Changing a nanobody against an FCD domain-containing protein

The target is an FCD domain-containing protein from unclassified Clostridioides, possibly one domain of it: MFQIRSAIEEFCTFLITSQYKETRAVETISKLKYLLDKQKYILLGDKNLNSFAEYDTLFHTTIVSYAQNTEFDKMFNNYMYRIKKISSRFLVT

The starting nanobody, numbered sequentially along its chain: EVQLVESGGGVVQPGGSLRLSCVASRIDTILFDMAWYRQTPGNQRDWLATIEILGSTNYADSVKGRFTVSRDNAKNTVYLQMNSLRPEDTALYYCRDELLGYWGQGTLVTVSS

Predicted structure:
Amino acid sequence: MFQIRSAIEEFCTFLITSQYKETRAVETISKLKYLLDKQKYILLGDKNLNSFAEYDTLFHTTIVSYAQNTEFDKMFNNYMYRIKKISSRFLVT
Amino acid sequence: EVQLVESGGGVVQPGGSLRLSCVASRIDTILFDMAWYRQTPGNQRDWLATIEILGSTNYADSVKGRFTVSRDNAKNTVYLQMNSLRPEDTALYYCRDELLGYWGQGTLVTVSS
């Protein structure tokens, strides 16, 4: 599962960077920067782990969604669902 | 390109209610921080309310307690529920994508007795 996730994200990252002048890629990069800024703000402030994890999920989902491939989305969503379930139990503090 | 389409405007009496909708279109668009603004003739657009990606909301003092912003991500739609409307709420209402700066065309709200 991690190897498949890593391969999908690497491919999608390559697409974004190779198409960086395209309007859709520019918008995707802007969203990724925004999500990172939200995470930085959390780390400097209240350190809310749930919000941090939600922005992290959105970051990786945004990368994978760039390929517009429903099979990538399905595989990634199943992985993120499992991680979210485990993290929710772990982050009960 | 992202397109935002507002609807739900109309004529209401003072004290009435309206619900505005803003539908975002484009297959790869996920709603960002979204906001509502309004504009009267000869004036700049005034910020009213924002809903952030994770659901936090903020309101201008002039509408706090009367207006509620919400969204339905499955429909790529943002709503503005407007209650206790006053004549000074008469304006052209716009939604805006606060990250990328796209605007809708506006929907007219007229509050008159």
């Amino acid at each position: 599962m991690f190897q498949i996730r890593s391969a999908i994200e690497e491919f999608c990252t390559f697409l974004i960077t190779s198409q960086y002048k395209e309007t859709r890629a520019v918008e995707t990069i802007s969203k990724l920067k925004y999500l990172l800024d939200k995470q930085k703000y959390i780390l400097l402030g209240d350190k809310n782990l749930n919000s941090f994890a939600e922005y992290d999920t959105l970051f990786h989902t945004t990368i994978v969604s760039y390929a517009q491939n429903t099979e990538f989305d399905k595989m990634f969503n199943n992985y993120m669902y499992r991680i979210k379930k485990i993290s929710s139990r772990f982050l009960v503090t | 390109e992202v397109q935002l389409v507002e609807s739900g405007g109309g004529v209401v009496q003072p004290g009435g209610s309206l619900r505005l909708s803003c539908v975002a279109s484009r297959i790869d668009t996920i709603l960002f921080d979204m906001a509502w603004y309004r504009q009267t003739p000869g004036n700049q657009r005034d910020w009213l309310a924002t809903i952030e990606i994770l659901g936090s909301t903020n309101y201008a003092d002039s509408v706090k307690g009367r207006f509620t912003v919400s969204r339905d991500n499955a429909k790529n739609t943002v709503y503005l529920q407007m209650n206790s409307l006053r004549p000074e709420d008469t304006a052209l209402y716009y939604c805006r994508d606060e990250l990328l700066g796209y605007w809708g065309q506006g929907t007219l709200v007229t509050v008159s007795s």

All structures and effects here are computed, from comparisons of predicted interfaces, and none is measured.

What does L54→F do in the binder's CDR2, where leucine rests against target S51, E54 and Y55?

Result: Predicted affinity decreases, and the mutant cannot be placed reliably. The rigid ring may be too bulky for this helical surface.

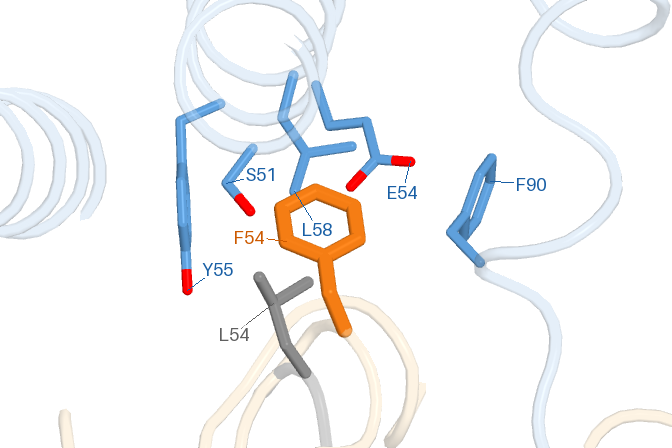
L54→F near target S51, E54 and Y55, with the old side chain gray, the new one orange and target residues blue. Throughout, dashed lines are the polar contacts of just the one model drawn; the text goes by what most predictions agree on, which may be fewer bonds.

Binder F32, in CDR1, lies against target K31. What happens with F32→Y/L54→P?

Result: A predicted loss, with an uncertain pose. Proline constrains the backbone and tyrosine adds a polar group, so either could be responsible.

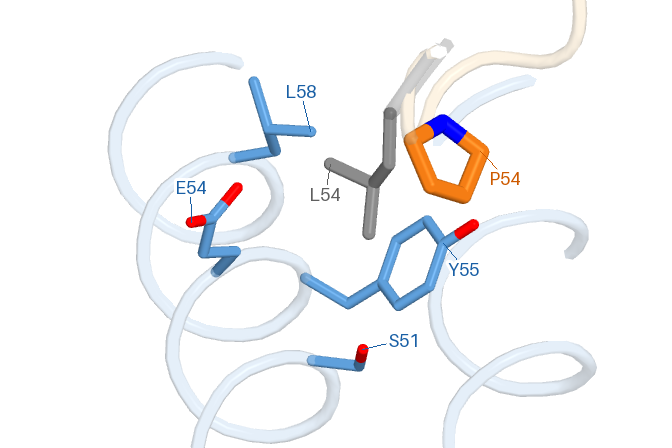
L54→P laid onto the parent's pose, near target S51, E54 and Y55.

How does F32→L fare, replacing that ring beside target K31 with a smaller aliphatic group?

Result: Predicted binding is improved, and this becomes the parent sequence. L32 touches both K31 and Y34 of the target, perhaps fitting between them more easily. The pose shifts, letting binder D28 hydrogen-bond to target Q68 but bringing binder R26 near the like-charged target R24.

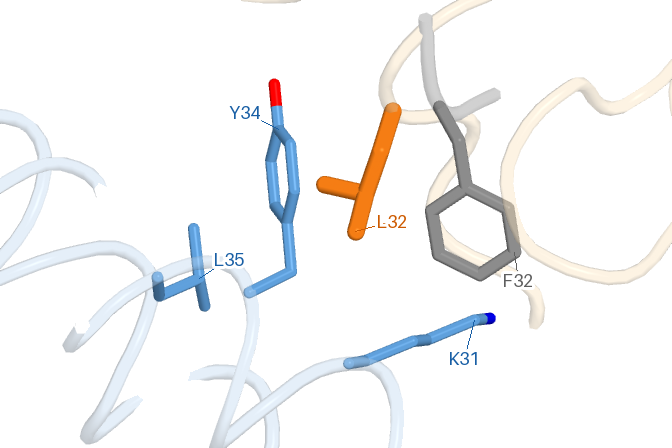
F32→L with target K31, Y34 and L35.

Binder I30 nestles against target T61 and T62, while its backbone hydrogen-bonds to K31. What follows from I30→D?

Result: A large predicted loss, with no dependable pose. Aspartate probably gives up nonpolar contact and puts a charge where water is scarce.

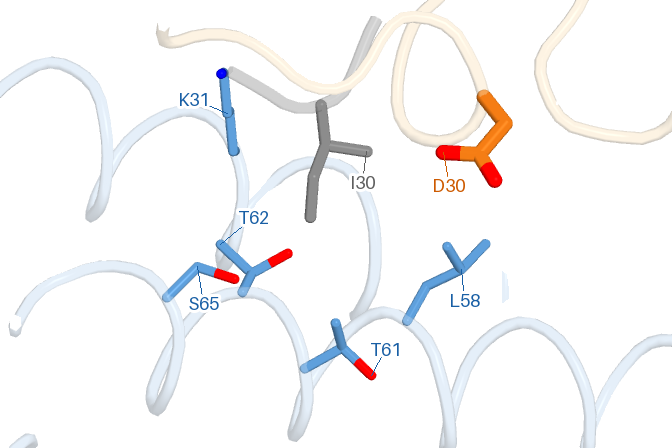
I30→D laid onto the parent's pose, near target K31, T61 and T62.

Binder D28 hydrogen-bonds to target Q68, and L99 in CDR3 touches target K31 and Y34. What is the effect of D28→S/L99→V?

Result: The modelled interaction gets much weaker and the placement is unclear. Both side chains shorten, but their effects cannot be separated.

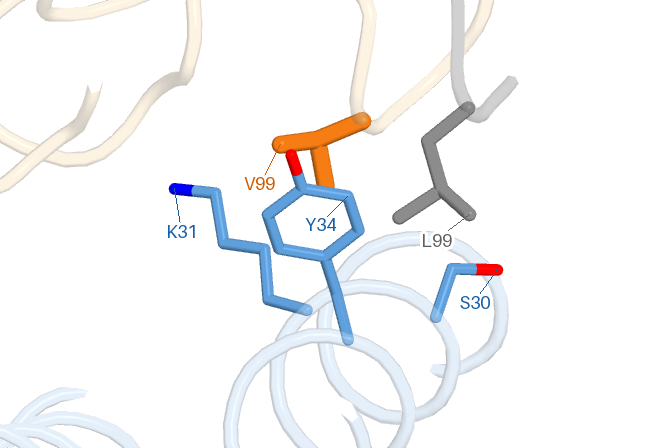
L99→V with target S30, K31 and Y34.

Binder T29, in CDR1, only grazes target K31. What does T29→I do?

Result: Predicted affinity decreases sharply, and no reliable pose emerges. So slight a contact does not explain this.

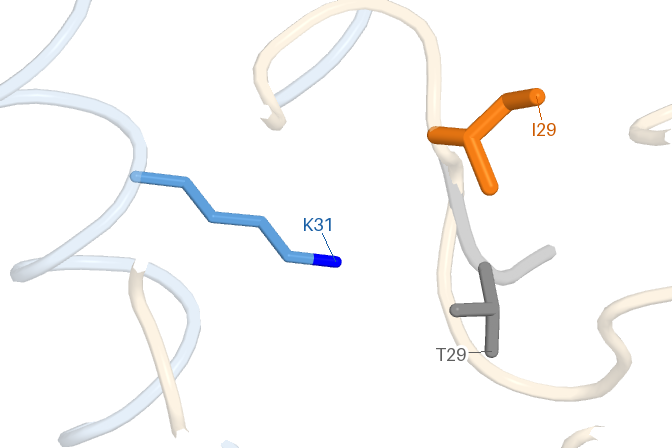
T29→I laid onto the parent's pose, beside target K31.

Consider R26→E/L99→F, where the binder's arginine is near target R24 and its leucine meets target K31 and Y34. How does binding respond?

Result: The mutant is predicted to bind far more weakly, in an uncertain position. Glutamate might suit R24 yet repel target E27, the arginine's salt-bridge partner in the starting design, or the ring may crowd its site.

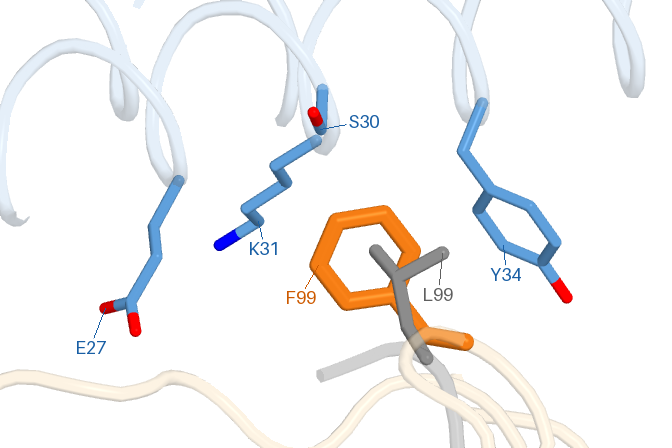
L99→F with target E27, S30, K31 and Y34.

What about I30→V/L54→G, trimming the binder side chains that meet target T61 and T62, and S51, E54 and Y55, respectively?

Result: Predicted binding is greatly reduced, and the pose is unresolved. Removing nonpolar surface from two patches is a plausible cause, though each change's share is unknown.

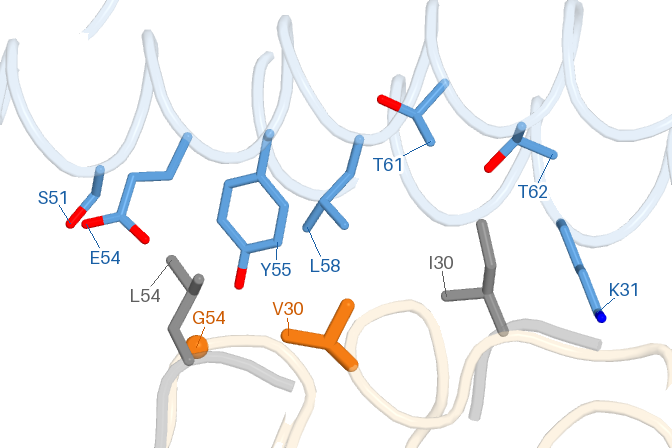
I30→V/L54→G laid onto the parent's pose, near target Y55, L58, T61 and T62.

In the binder's CDR1, D28 hydrogen-bonds to target Q68 and D33 to target Y34. What comes of D28→S/D33→G?

Result: A predicted gain, and both changes are kept. S28 touches target S65 and hydrogen-bonds to D73, an acid that aspartate would tend to repel. G33 hardly reaches target Y34, but binder E52 now hydrogen-bonds to it. Binder R26 and I27 pick up target Q68, while I30 loses T62. The serine's contacts are a possible reason, although its effect is not isolated.

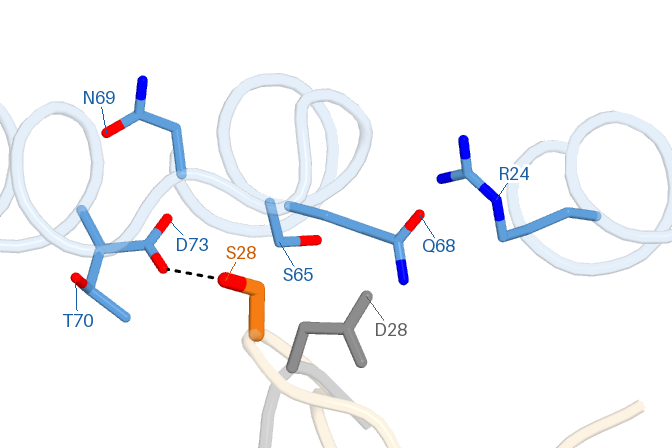
D28→S with target S65, Q68 and D73.

Binder Y102, in CDR3, lies against target E27 and hydrogen-bonds to it. What does Y102→Q do?

Result: The modelled interaction gets far weaker, with no trustworthy placement. Glutamine can also donate a hydrogen bond, so the ring's reach and surface probably matter.

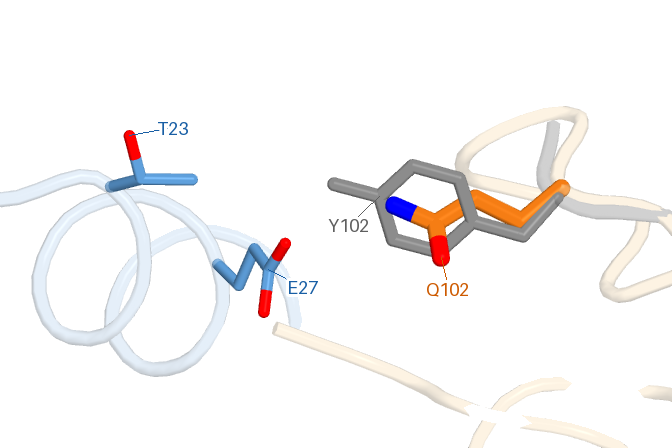
Y102→Q laid onto the parent's pose, near target T23 and E27.

Binder T29 still skims target K31, and L99 now touches target S30, K31 and Y34. How does T29→Y/L99→V fare?

Result: Predicted affinity increases, making this the parent sequence. Y29 hardly touches the target, and V99 retains K31 and Y34. Elsewhere, binder I30 gains target T61 and T62, L32 gains L35, and R26 sheds its charge conflict with R24, suggesting a better-seated CDR1. Both L99→V and D28→S have now appeared in a gain despite their joint loss, so context seems important.

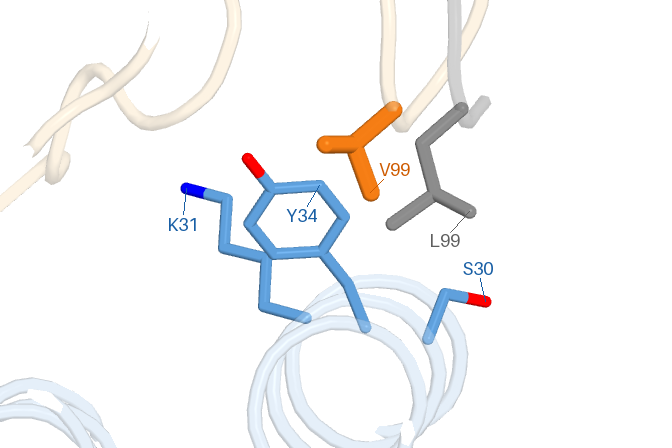
L99→V with target S30, K31 and Y34.

What happens with Y29→K/L32→M, given that the binder's tyrosine brushes target K31 and its leucine meets K31, Y34 and L35?

Result: Predicted binding is reduced. M32 keeps the same partners, but K29 has no stable contact. Binder R26 loses target R24 and its salt bridge to E27, and I27 loses Q68. New contacts from binder S28, E52 and I53 apparently fail to compensate.

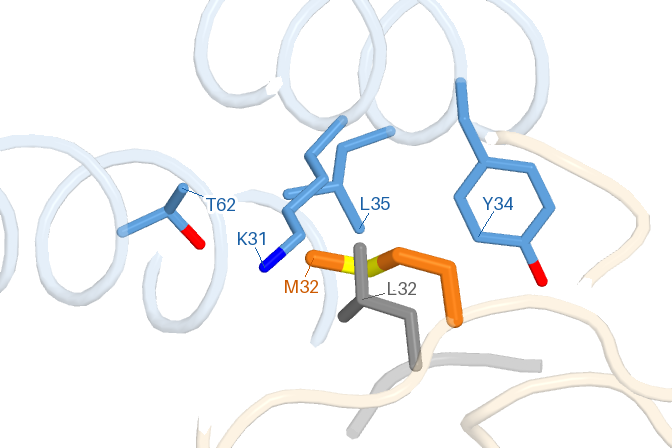
L32→M with target K31, Y34 and L35.

Binder G33 scarcely reaches target Y34, and I53 in CDR2 leans on target L58. What is the effect of G33→D/I53→T?

Result: The mutant is predicted to bind more tightly, and both changes carry forward. The restored D33 and the new T53 each hydrogen-bond to target Y34, and T53 touches Y55. Binder D97 forms a salt bridge with target K31. These polar contacts seem to outweigh the loss of binder E52's bond to Y34 and I30's contact with T61.

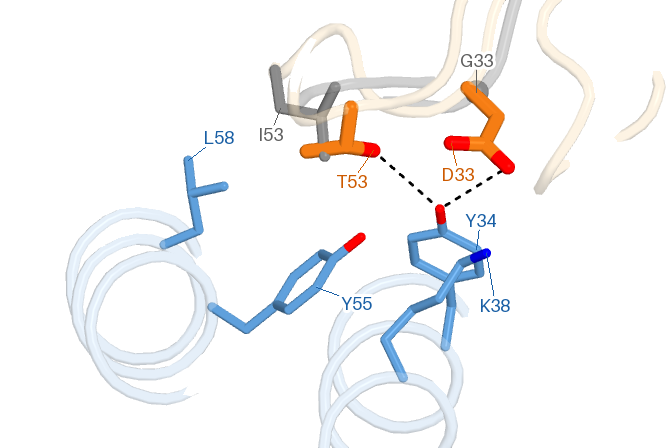
G33→D/I53→T with target Y34, Y55 and L58.

What does Y29→F do, removing just the hydroxyl from a binder residue at the fringe of target K31?

Result: A large predicted loss, leaving the pose uncertain. The contacts offer no explanation, though the hydroxyl may help the loop hold its shape.

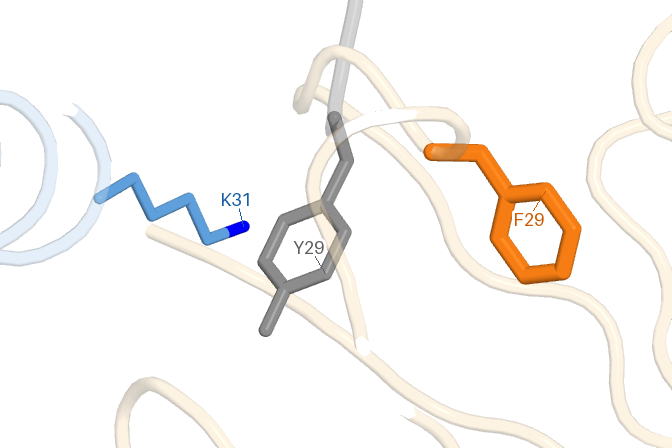
Y29→F laid onto the parent's pose, beside target K31.

Binder D33 hydrogen-bonds to target Y34, and L54 covers target S51, E54 and Y55. How does D33→M/L54→I compare?

Result: Predicted binding is essentially unchanged, and the parent sequence stays. M33 touches Y34 without the hydrogen bond, I54 loses S51, and binder I30 loses target T62. A salt bridge from binder E52 to target K38 may offset these losses.

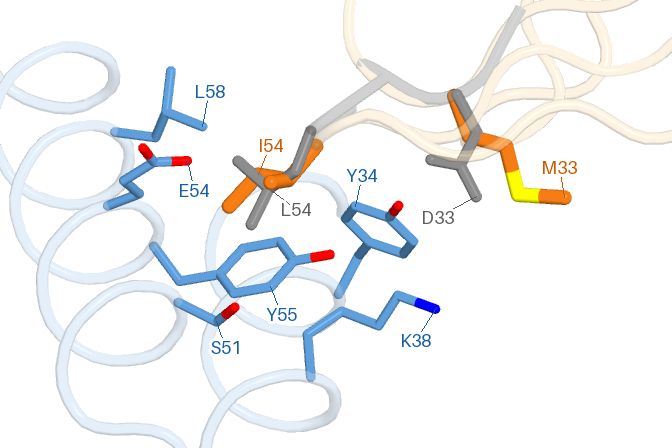
D33→M/L54→I with target Y34, K38, E54 and Y55.

What follows from Y29→Q, exchanging the binder's ring at the edge of target K31 for a flexible amide?

Result: The modelled interaction gets weaker. Q29 also just brushes K31, but three binder contacts disappear: I30 with target T62, T53's hydrogen bond to Y34, and D97's salt bridge to K31. Position 29 therefore seems to act indirectly.

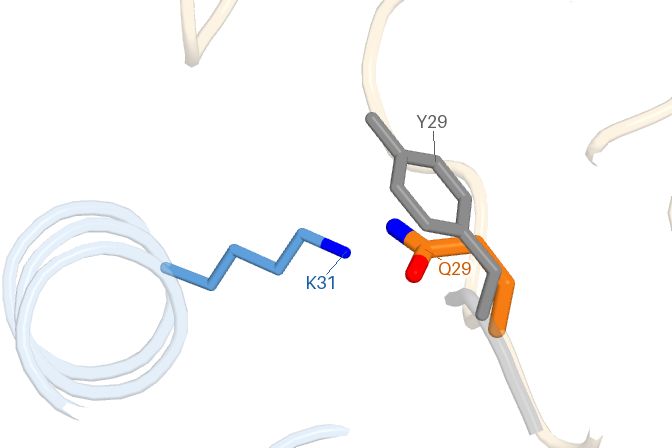
Y29→Q beside target K31.

The best design carries D28→S/T29→Y/F32→L/I53→T/L99→V. It has a confidently modelled interface and is predicted to bind far more tightly than the starting nanobody: EVQLVESGGGVVQPGGSLRLSCVASRISYILLDMAWYRQTPGNQRDWLATIETLGSTNYADSVKGRFTVSRDNAKNTVYLQMNSLRPEDTALYYCRDEVLGYWGQGTLVTVSS

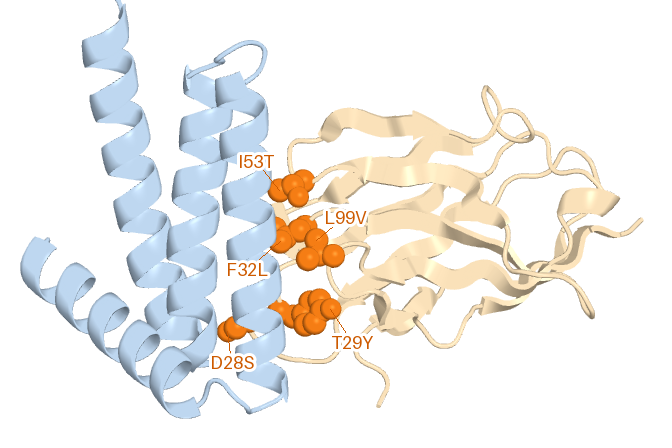
The final complex, with the target pale blue, the binder pale orange and side chains that differ from the start as orange spheres.

The predictions favor a binder that surrounds target K31 and Y34 with modest aliphatic side chains, here L32 and V99, supported by polar partners: D33 and T53 for Y34, and D97 for K31. Target E27 takes a salt bridge from binder R26, a hydrogen bond from Y102 and nonpolar contact from L100. On either side, the models favor isoleucine at binder position 30 against target T62 and S65, leucine or perhaps isoleucine at 54 against E54 and Y55, and a small hydroxyl at 28 facing D73. Tyrosine is preferred at 29 despite making little contact.

They disfavor phenylalanine at binder positions 29, 32 and 54, aspartate at 30, and glutamine at 29 or 102. Most of the retained changes arrived in pairs, so their predicted benefit is best trusted in combination.